Mutations in an antibody Fv against an IS200/IS605 family transposase

The target is a bacterial IS200/IS605 family transposase: MPFVKVWIHFVWSTKNRAPYLTDEIRPQVFQHIRENAQEKGIYLDFINGHTDHVHCLISLGTDQTIEKIMQLLKGESSFWINKQRLCPTKFGWQEEYFAVSVSEANVASVRRYIANQEEHHRTKSFEDEFAGFMQRAGFQQFKDGEN

The starting Fv, numbered sequentially along each chain, is: VH: QVQLPESGPRLVKPSETLSLTCSVSGESINNDDDWWTWIRQHPGKGLEWIGNIDDDGLTSYSPSLKTRLTISIDTSKNQFYLRLNSATAADTAVYYCARVRLEYDRPEKEPIRRAVWGQGTTVTVSS VL: DIVMTQSPLSLPVTPGEPASISCRSSQSVSPNNINTILDWYLQKPGQSPQLLIYLISNRASGVPDRFSGSGSGTYFTLKISRVEAEDVGVYYCMQFYRGITTFGQGTKVEIK

The two are predicted to dock like this:
């Protein structure tokens, strides 16, 4: 039996970063995602976010993939949001997402970061936050060739 | 230009099912942006929302009509439908279909609300 | 259930004069809540309804600047600064909340 511990920090946004996750509906949406994760055997340690984005800290199972977890959480939640008519138009997530591993030493620090999303976004946009994630994780958009 | 002609029988007998079709042209109904909506207007009265459907078949219904109401969609025919069971004279109205959306282009831009209505079709329920 | 109450229900006007229509909702609408909608529609004689004002105060495309909307909470107003003959018809306020759309009773505007 393998001894495996893999923590992933996931981040994704609403389509076009539309601020549909208002204070009124955000707790319901996050609670639904947590319940769905539990039903599907996805170990969701923490979920939080703001009006236009979501953070999840997930312990990855040995038979789970990053892509499948995102499909199961994003796909089902957008369907549910639309079924409940929580938004005045059809809701969708942005297709792209961010996912990086988290060392065991950093799990508590990441959890605290996710827990404090409302405070972080009083003065900082998701765009600024996401740019910081890309830089710290070493992701770089390559430029078109030698242009 | 999106157009939403309504069609179906103009005369329906009491207790029978009122059935209407909205045929969408100028845009695909199989998109993830829109709610496809039915509204009616009784003679000399105001507008009454009936319900809507999205491209995945998810519906929202007026509470007063919910028990008799079915809205369905066929994306391959670019059509959506209204069925209202057990019709009575109180269902006599002009029936409209509409496309309703809220566009949000960027976080720095104001959202834009759009609605496009069909011409309406009169349905009379009488013996 | 949400109730939308318009006043007056009938509004005879003289061309060139201002007009004002009120709409009261049993469900509060916040300007900062994108998920709660308050719109105004105009149905001219013999025509389908057309969107006039959306999200309380925004004019729809092609709507003249003599039309304005305002309000907050449960009370909303549509104003026409100088009524023209083409403005006759029935005006409806409309609220969307949690999947349900509700229209007011309508205000019939006609030339006197």

Every structure and every effect on binding described here comes from computation, not from experiment.

Mutant 1. Serine is put in place of heavy-chain Asp54, a CDR-H2 residue that lies against target Lys90 and forms a salt bridge with it. For this mutation, predicted binding is about steady, and the starting design remains the parent. Serine only grazes Lys90. Heavy-chain Asp55 and Asp56 also pair with that lysine, which probably makes the lost charge dispensable.

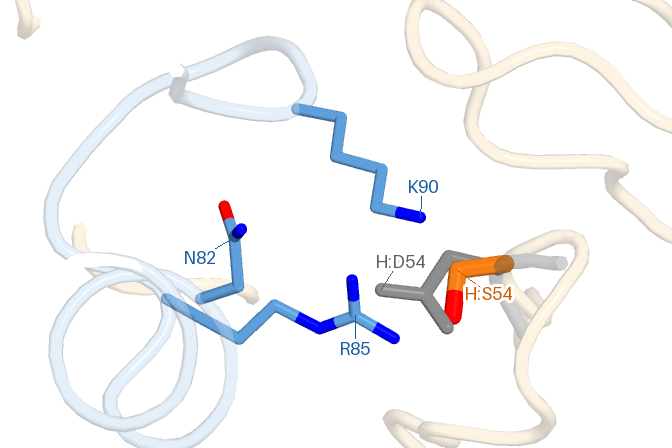
Serine (orange) in place of heavy-chain Asp54 (gray), with target Asn82, Arg85 and Lys90 (blue). Throughout, dashed lines are the polar contacts of just the one model drawn; a bond that most other predictions lack is treated as absent in the text.

Mutant 2. Phenylalanine stands in place of heavy-chain Ile53, which sits in CDR-H2 and brushes target Arg85. With phenylalanine present, the hold on the target is expected to loosen, and the parent is kept. The ring finds no lasting target contact. Heavy-chain Asn52 and Ser60 lose interactions with Arg85, and a salt bridge to target Lys90 passes from heavy-chain Asp54 to Asp32. The larger side chain may displace its neighbors in the loop.

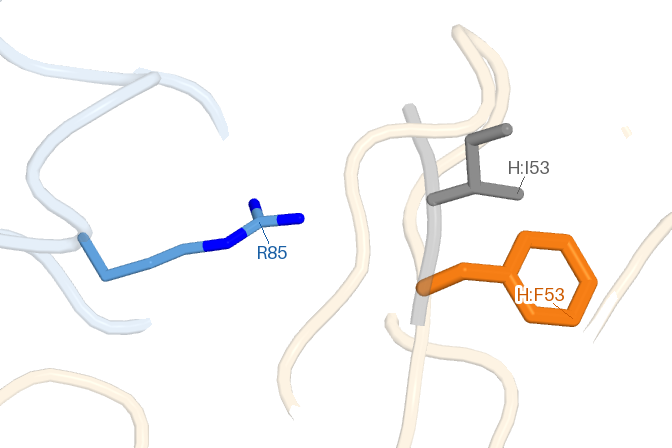
Phenylalanine in place of heavy-chain Ile53, with target Arg85.

Mutant 3. Methionine is put in place of heavy-chain Pro111, a CDR-H3 residue with no persistent target contact. Carrying methionine, the Fv is predicted to bind more strongly, and it becomes the parent. The new side chain rests against target Pro19 and Tyr20, while heavy-chain Arg106 reaches target Asn16. Light-chain Asn35 gives up contacts with target Tyr20, Cys87 and Pro88 and settles against Thr22. A long, flexible, nonpolar side chain plausibly covers surface that proline cannot reach.

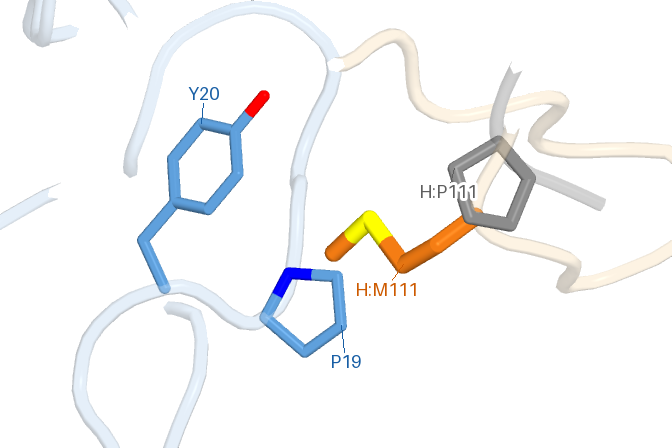
Methionine in place of heavy-chain Pro111, with target Pro19 and Tyr20.

Mutant 4. Serine stands in place of heavy-chain Thr59, which makes only glancing contact with target Arg85 from CDR-H2. Modelled binding with serine holds, and the parent is unchanged. Serine meets Arg85 just as lightly, suggesting that the threonine methyl group contributes little.

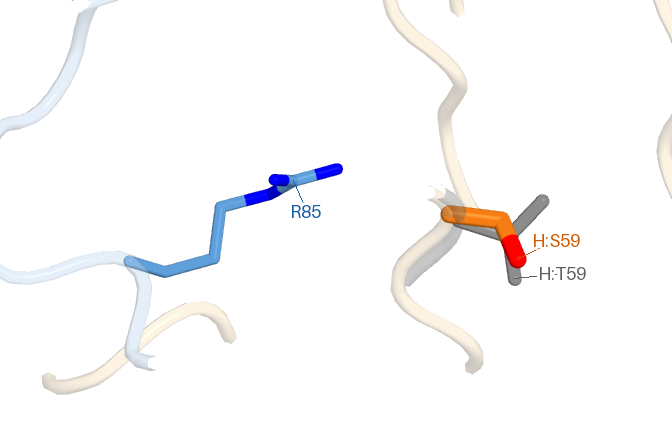
Serine in place of heavy-chain Thr59, with target Arg85.

Mutant 5. Histidine is put in place of light-chain Asn35 in CDR-L1. The asparagine lies against target Thr22 and Ile25 and hydrogen-bonds to Thr22 and the Leu86 backbone. The mutation has essentially no effect on predicted binding and is not retained. Histidine keeps these interactions, adds a hydrogen bond to the target Tyr20 backbone and touches Glu24, against which light-chain Asn33 no longer packs. The added contacts bring no evident benefit.

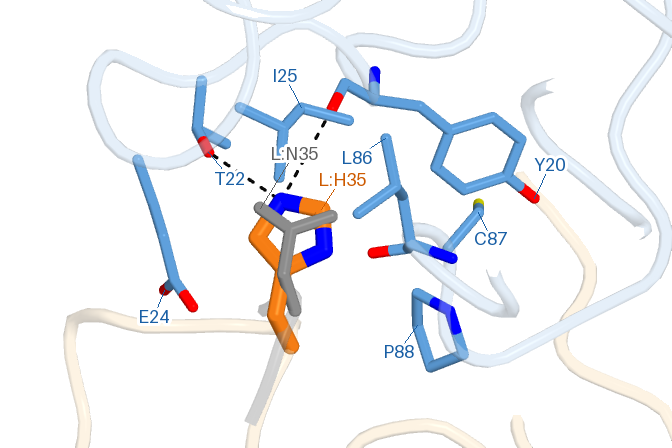
Histidine in place of light-chain Asn35, with target Tyr20, Thr22, Glu24, Ile25 and Leu86.

Mutant 6. Lysine stands in place of heavy-chain Ser60, a CDR-H2 residue that abuts target Arg85. For this mutation, computed binding is far lower, and the parent stays. Lysine still lies against Arg85, but CDR-H3 contacts rearrange, with heavy-chain Tyr104 losing interactions with target Asn16 and Arg17. A long, positively charged side chain beside an arginine probably causes repulsion, crowding or both.

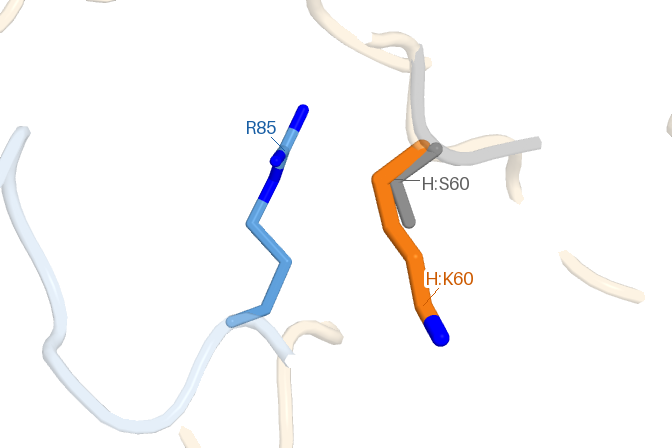
Lysine in place of heavy-chain Ser60, with target Arg85.

Mutant 7. Asparagine is put in place of heavy-chain Leu58 in CDR-H2, which touches target Phe79, Asn82 and Lys83 and makes a backbone hydrogen bond to Arg85. With asparagine present, the grip on the target is expected to stay much the same, so the parent is kept. The Phe79 and Lys83 contacts and the backbone bond survive, although the Asn82 contact does not. A nonpolar side chain appears unnecessary here.

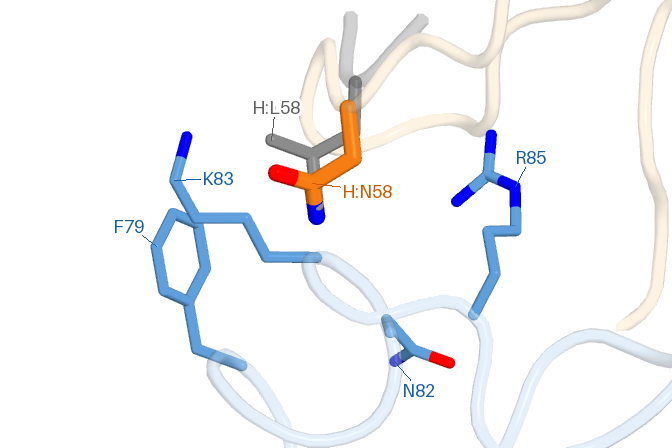
Asparagine in place of heavy-chain Leu58, with target Phe79, Asn82, Lys83 and Arg85.

Mutant 8. Leucine stands in place of light-chain Ile34, a CDR-L1 residue resting against target Tyr20. Carrying leucine, the Fv is predicted to bind about as well as the parent, which is retained. Leucine touches both Tyr20 and target Thr22, while light-chain Asn35 loses its hydrogen bonds to Thr22 and the target Leu86 backbone. The gain and the losses may roughly cancel.

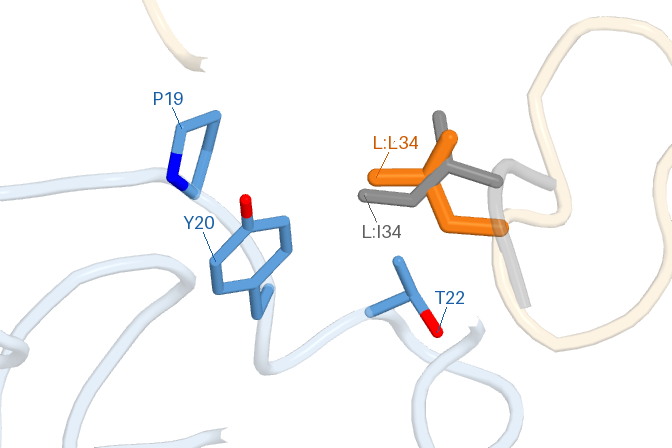
Leucine in place of light-chain Ile34, with target Pro19, Tyr20 and Thr22.

Mutant 9. Tyrosine is put in place of light-chain Asn35, which contacts target Thr22, Ile25 and the Leu86 backbone. Computed binding with tyrosine holds, and the mutation is set aside. The ring lies against target Thr22 and Pro88 without the hydrogen bonds of asparagine, and nearby CDR-L1 residues redistribute their contacts. Together with the histidine mutant, this suggests an adaptable loop in which packing can substitute for hydrogen bonding.

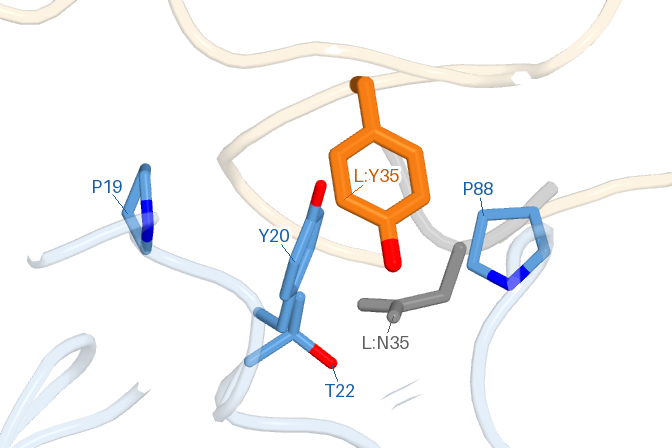
Tyrosine in place of light-chain Asn35, with the parent overlaid on the new pose and target Pro19, Tyr20, Thr22 and Pro88 drawn.

Mutant 10. Tyrosine stands in place of light-chain Gly99, which skims target Arg85 from CDR-L3. The mutation weakens predicted binding and is discarded. Tyrosine contacts target Arg85, Cys87 and Pro88 and hydrogen-bonds to the Cys87 backbone. However, heavy-chain Trp35 loses its packing with Arg85 and Pro88, and heavy-chain Asp33 its salt bridge to target Lys15. The ring seems to compete for occupied surface, at a cost that new contacts from heavy-chain Asp32 do not repay.

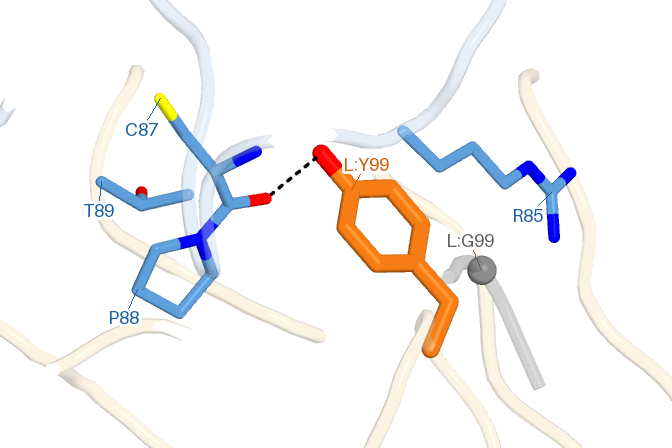
Tyrosine in place of light-chain Gly99, with target Arg85, Cys87, Pro88 and Thr89.

Mutant 11. Phenylalanine is put in place of heavy-chain Tyr104 in CDR-H3. The tyrosine lies along target Arg17, Ala18 and Pro19, and its backbone hydrogen-bonds to Asn16. For this mutation, modelled binding is steady, and the parent stays. Phenylalanine preserves all these contacts, so the hydroxyl group is probably dispensable.

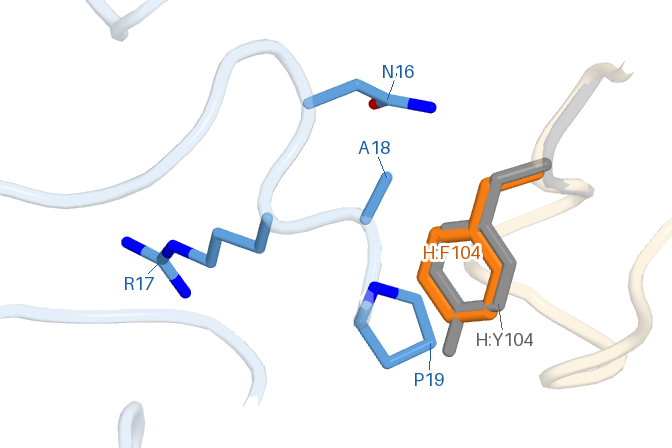
Phenylalanine in place of heavy-chain Tyr104, with target Asn16, Arg17, Ala18 and Pro19.

Mutant 12. Glutamate stands in place of the same heavy-chain Tyr104, which spans target Asn16 to Pro19. With glutamate present, the hold on the target is predicted to loosen, and tyrosine is kept. Glutamate only brushes Asn16, Arg17 and Ala18 and forms no salt bridge with the arginine. Heavy-chain Arg106 and Met111 also lose their packing with target Asn16 and Tyr20, respectively. Since phenylalanine is tolerated, this stretch appears to prefer a broad ring to a complementary charge.

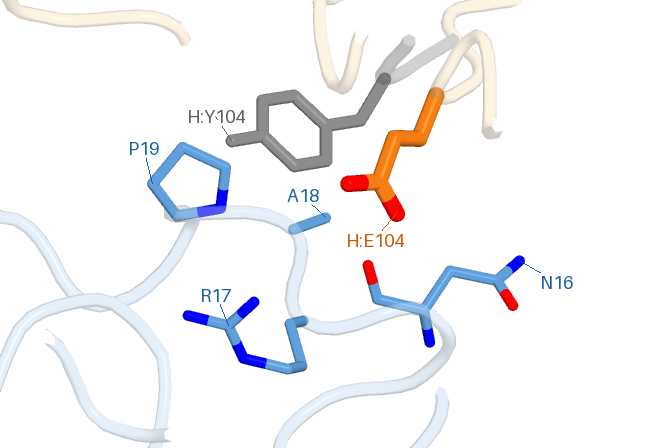
Glutamate in place of heavy-chain Tyr104, with target Asn16, Arg17, Ala18 and Pro19.

Mutant 13. Asparagine is put in place of heavy-chain Asp56, a CDR-H2 residue salt-bridged to target Lys90. Carrying asparagine, the Fv is expected to bind much like the parent, which is unchanged. The neutral amide loses the salt bridge and scarcely reaches the lysine. As at heavy-chain position 54, the neighboring aspartates probably compensate.

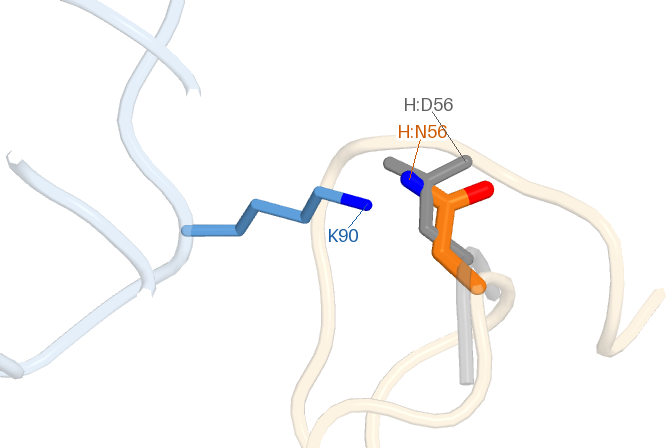
Asparagine in place of heavy-chain Asp56, with target Lys90.

Mutant 14. Leucine stands in place of light-chain Phe96, a CDR-L3 residue lying against target Cys87 and Pro88. Predicted binding with leucine improves, and this mutant, which also carries heavy-chain Met111, becomes the parent. Leucine keeps only the Pro88 contact. Light-chain Ile34 now reaches target Thr22, and light-chain Asn35 leaves target Ile25 and Leu86 to hydrogen-bond with Glu24. A smaller side chain may let the light-chain loops settle more favorably, although the contacts alone do not establish why.

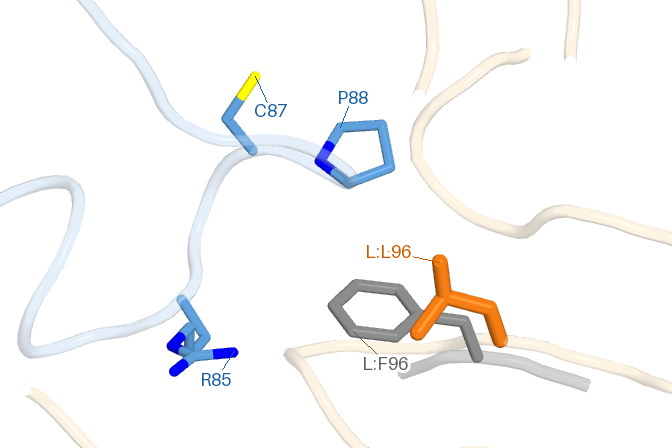
Leucine in place of light-chain Phe96, with target Arg85, Cys87 and Pro88.

Mutant 15. Threonine is put in place of heavy-chain Trp35, whose ring extends from CDR-H1 over target Arg85, Pro88 and Thr89. The mutation improves computed binding and is carried into the parent. Threonine only grazes Pro88 and Thr89. Heavy-chain Asp32 gains a salt bridge to target Lys90, and both it and heavy-chain Asp56 press against that lysine. Meanwhile, heavy-chain Asp33 loses its salt bridge to target Lys15, and heavy-chain Asn52 its hydrogen bond to Arg85. Removing the bulky ring may let the target loop seat better among the aspartates.

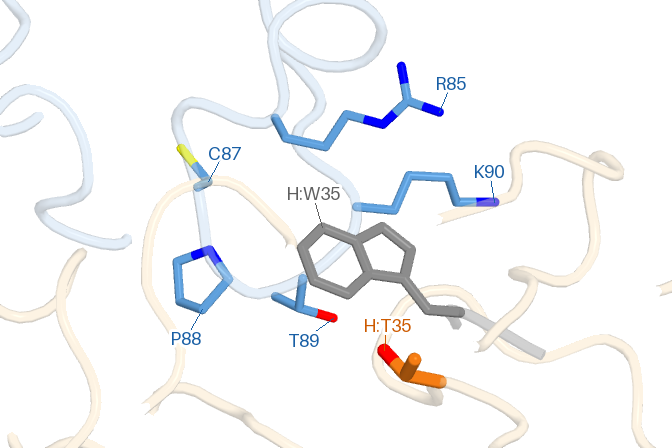
Threonine in place of heavy-chain Trp35, with target Arg85, Cys87, Pro88, Thr89 and Lys90.

Mutant 16. Phenylalanine stands in place of light-chain Tyr97, which hydrogen-bonds to target Glu24 from CDR-L3. For this mutation, predicted binding is about level, and the parent is kept. Without the hydroxyl group, the ring has no stable target contact. The bond probably adds little, perhaps because light-chain Asn33 and Arg98 also engage Glu24.

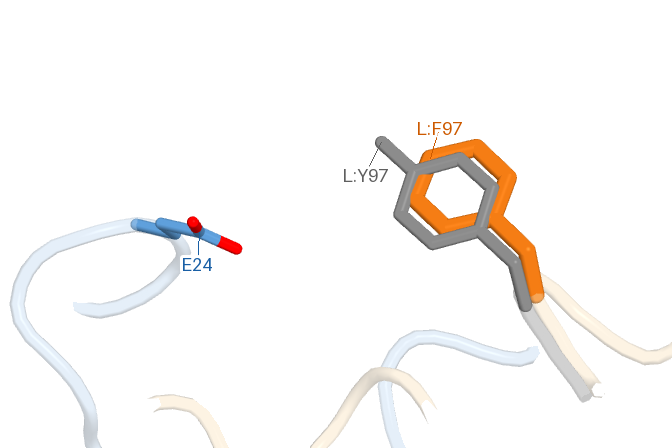
Phenylalanine in place of light-chain Tyr97, with target Glu24.

Mutant 17. Proline is put in place of heavy-chain Leu102, a CDR-H3 residue that contacts target Tyr20, Pro88 and Thr89. With proline present, the hold on the target is expected to loosen greatly, and the mutation is rejected. Proline retains only the Thr89 contact. Heavy-chain Asp32 releases target Lys90, and heavy-chain Asp33 trades its backbone bond to Thr89 for a salt bridge to target Lys15. Leucine bridges two target loops, whereas proline is probably too short to do so and may also distort CDR-H3.

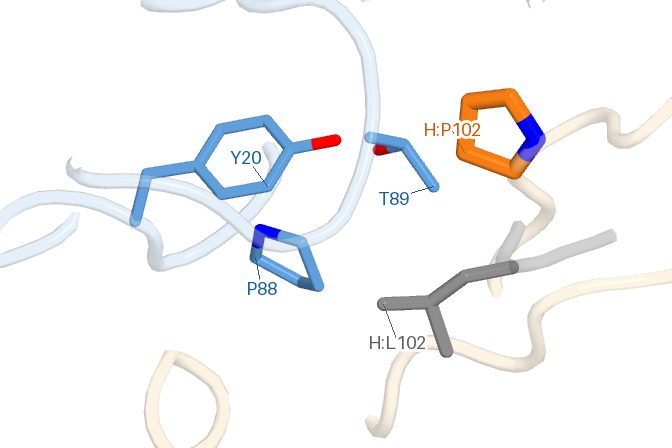
Proline in place of heavy-chain Leu102, with target Tyr20, Pro88 and Thr89.

The best design is mutant 15, which combines methionine in place of heavy-chain Pro111, leucine in place of light-chain Phe96 and threonine in place of heavy-chain Trp35. It is predicted to bind far better than the starting Fv, and its interface is modelled with confidence.

Its sequence is: VH: QVQLPESGPRLVKPSETLSLTCSVSGESINNDDDTWTWIRQHPGKGLEWIGNIDDDGLTSYSPSLKTRLTISIDTSKNQFYLRLNSATAADTAVYYCARVRLEYDRPEKEMIRRAVWGQGTTVTVSS VL: DIVMTQSPLSLPVTPGEPASISCRSSQSVSPNNINTILDWYLQKPGQSPQLLIYLISNRASGVPDRFSGSGSGTYFTLKISRVEAEDVGVYYCMQLYRGITTFGQGTKVEIK

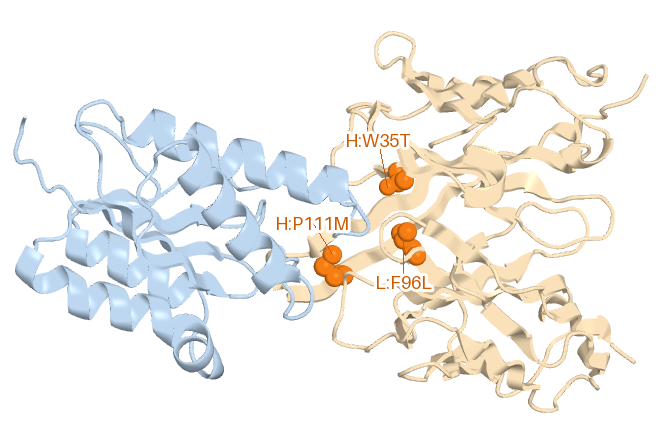
The final complex, with the target in pale blue, the Fv in pale orange and the side chains that differ from the start as orange spheres.

The predictions favor nonpolar coverage of two target loops, one around Pro19 and Tyr20 and the other around Pro88 and Thr89. Leucine at heavy-chain position 102 spans both. An aromatic ring at heavy-chain position 104, either tyrosine or phenylalanine, covers target Arg17 to Pro19, and methionine at heavy-chain position 111 adds contact with Tyr20. Near Pro88, less bulk is favored: threonine at heavy-chain position 35, leucine at light-chain position 96 and glycine rather than tyrosine at light-chain position 99.

Polar residues complete the modelled interface. Heavy-chain Asp32, Asp55 and Asp56 surround target Lys90, with Asp32 also reaching target Lys15. The small heavy-chain Ser60 hydrogen-bonds to target Arg85, and light-chain Asn33, Tyr97 and Arg98 meet target Glu24. Single losses at heavy-chain positions 54 or 56 or light-chain position 97 are tolerated, as are the substitutions tried in CDR-L1, but none improves predicted binding.

The predictions argue most strongly against lysine at heavy-chain position 60, beside target Arg85, and proline at heavy-chain position 102. They also disfavor exchanging the ring at heavy-chain position 104 for an acid, and adding a large ring at heavy-chain position 53 or light-chain position 99, where it appears to cost other residues their contacts.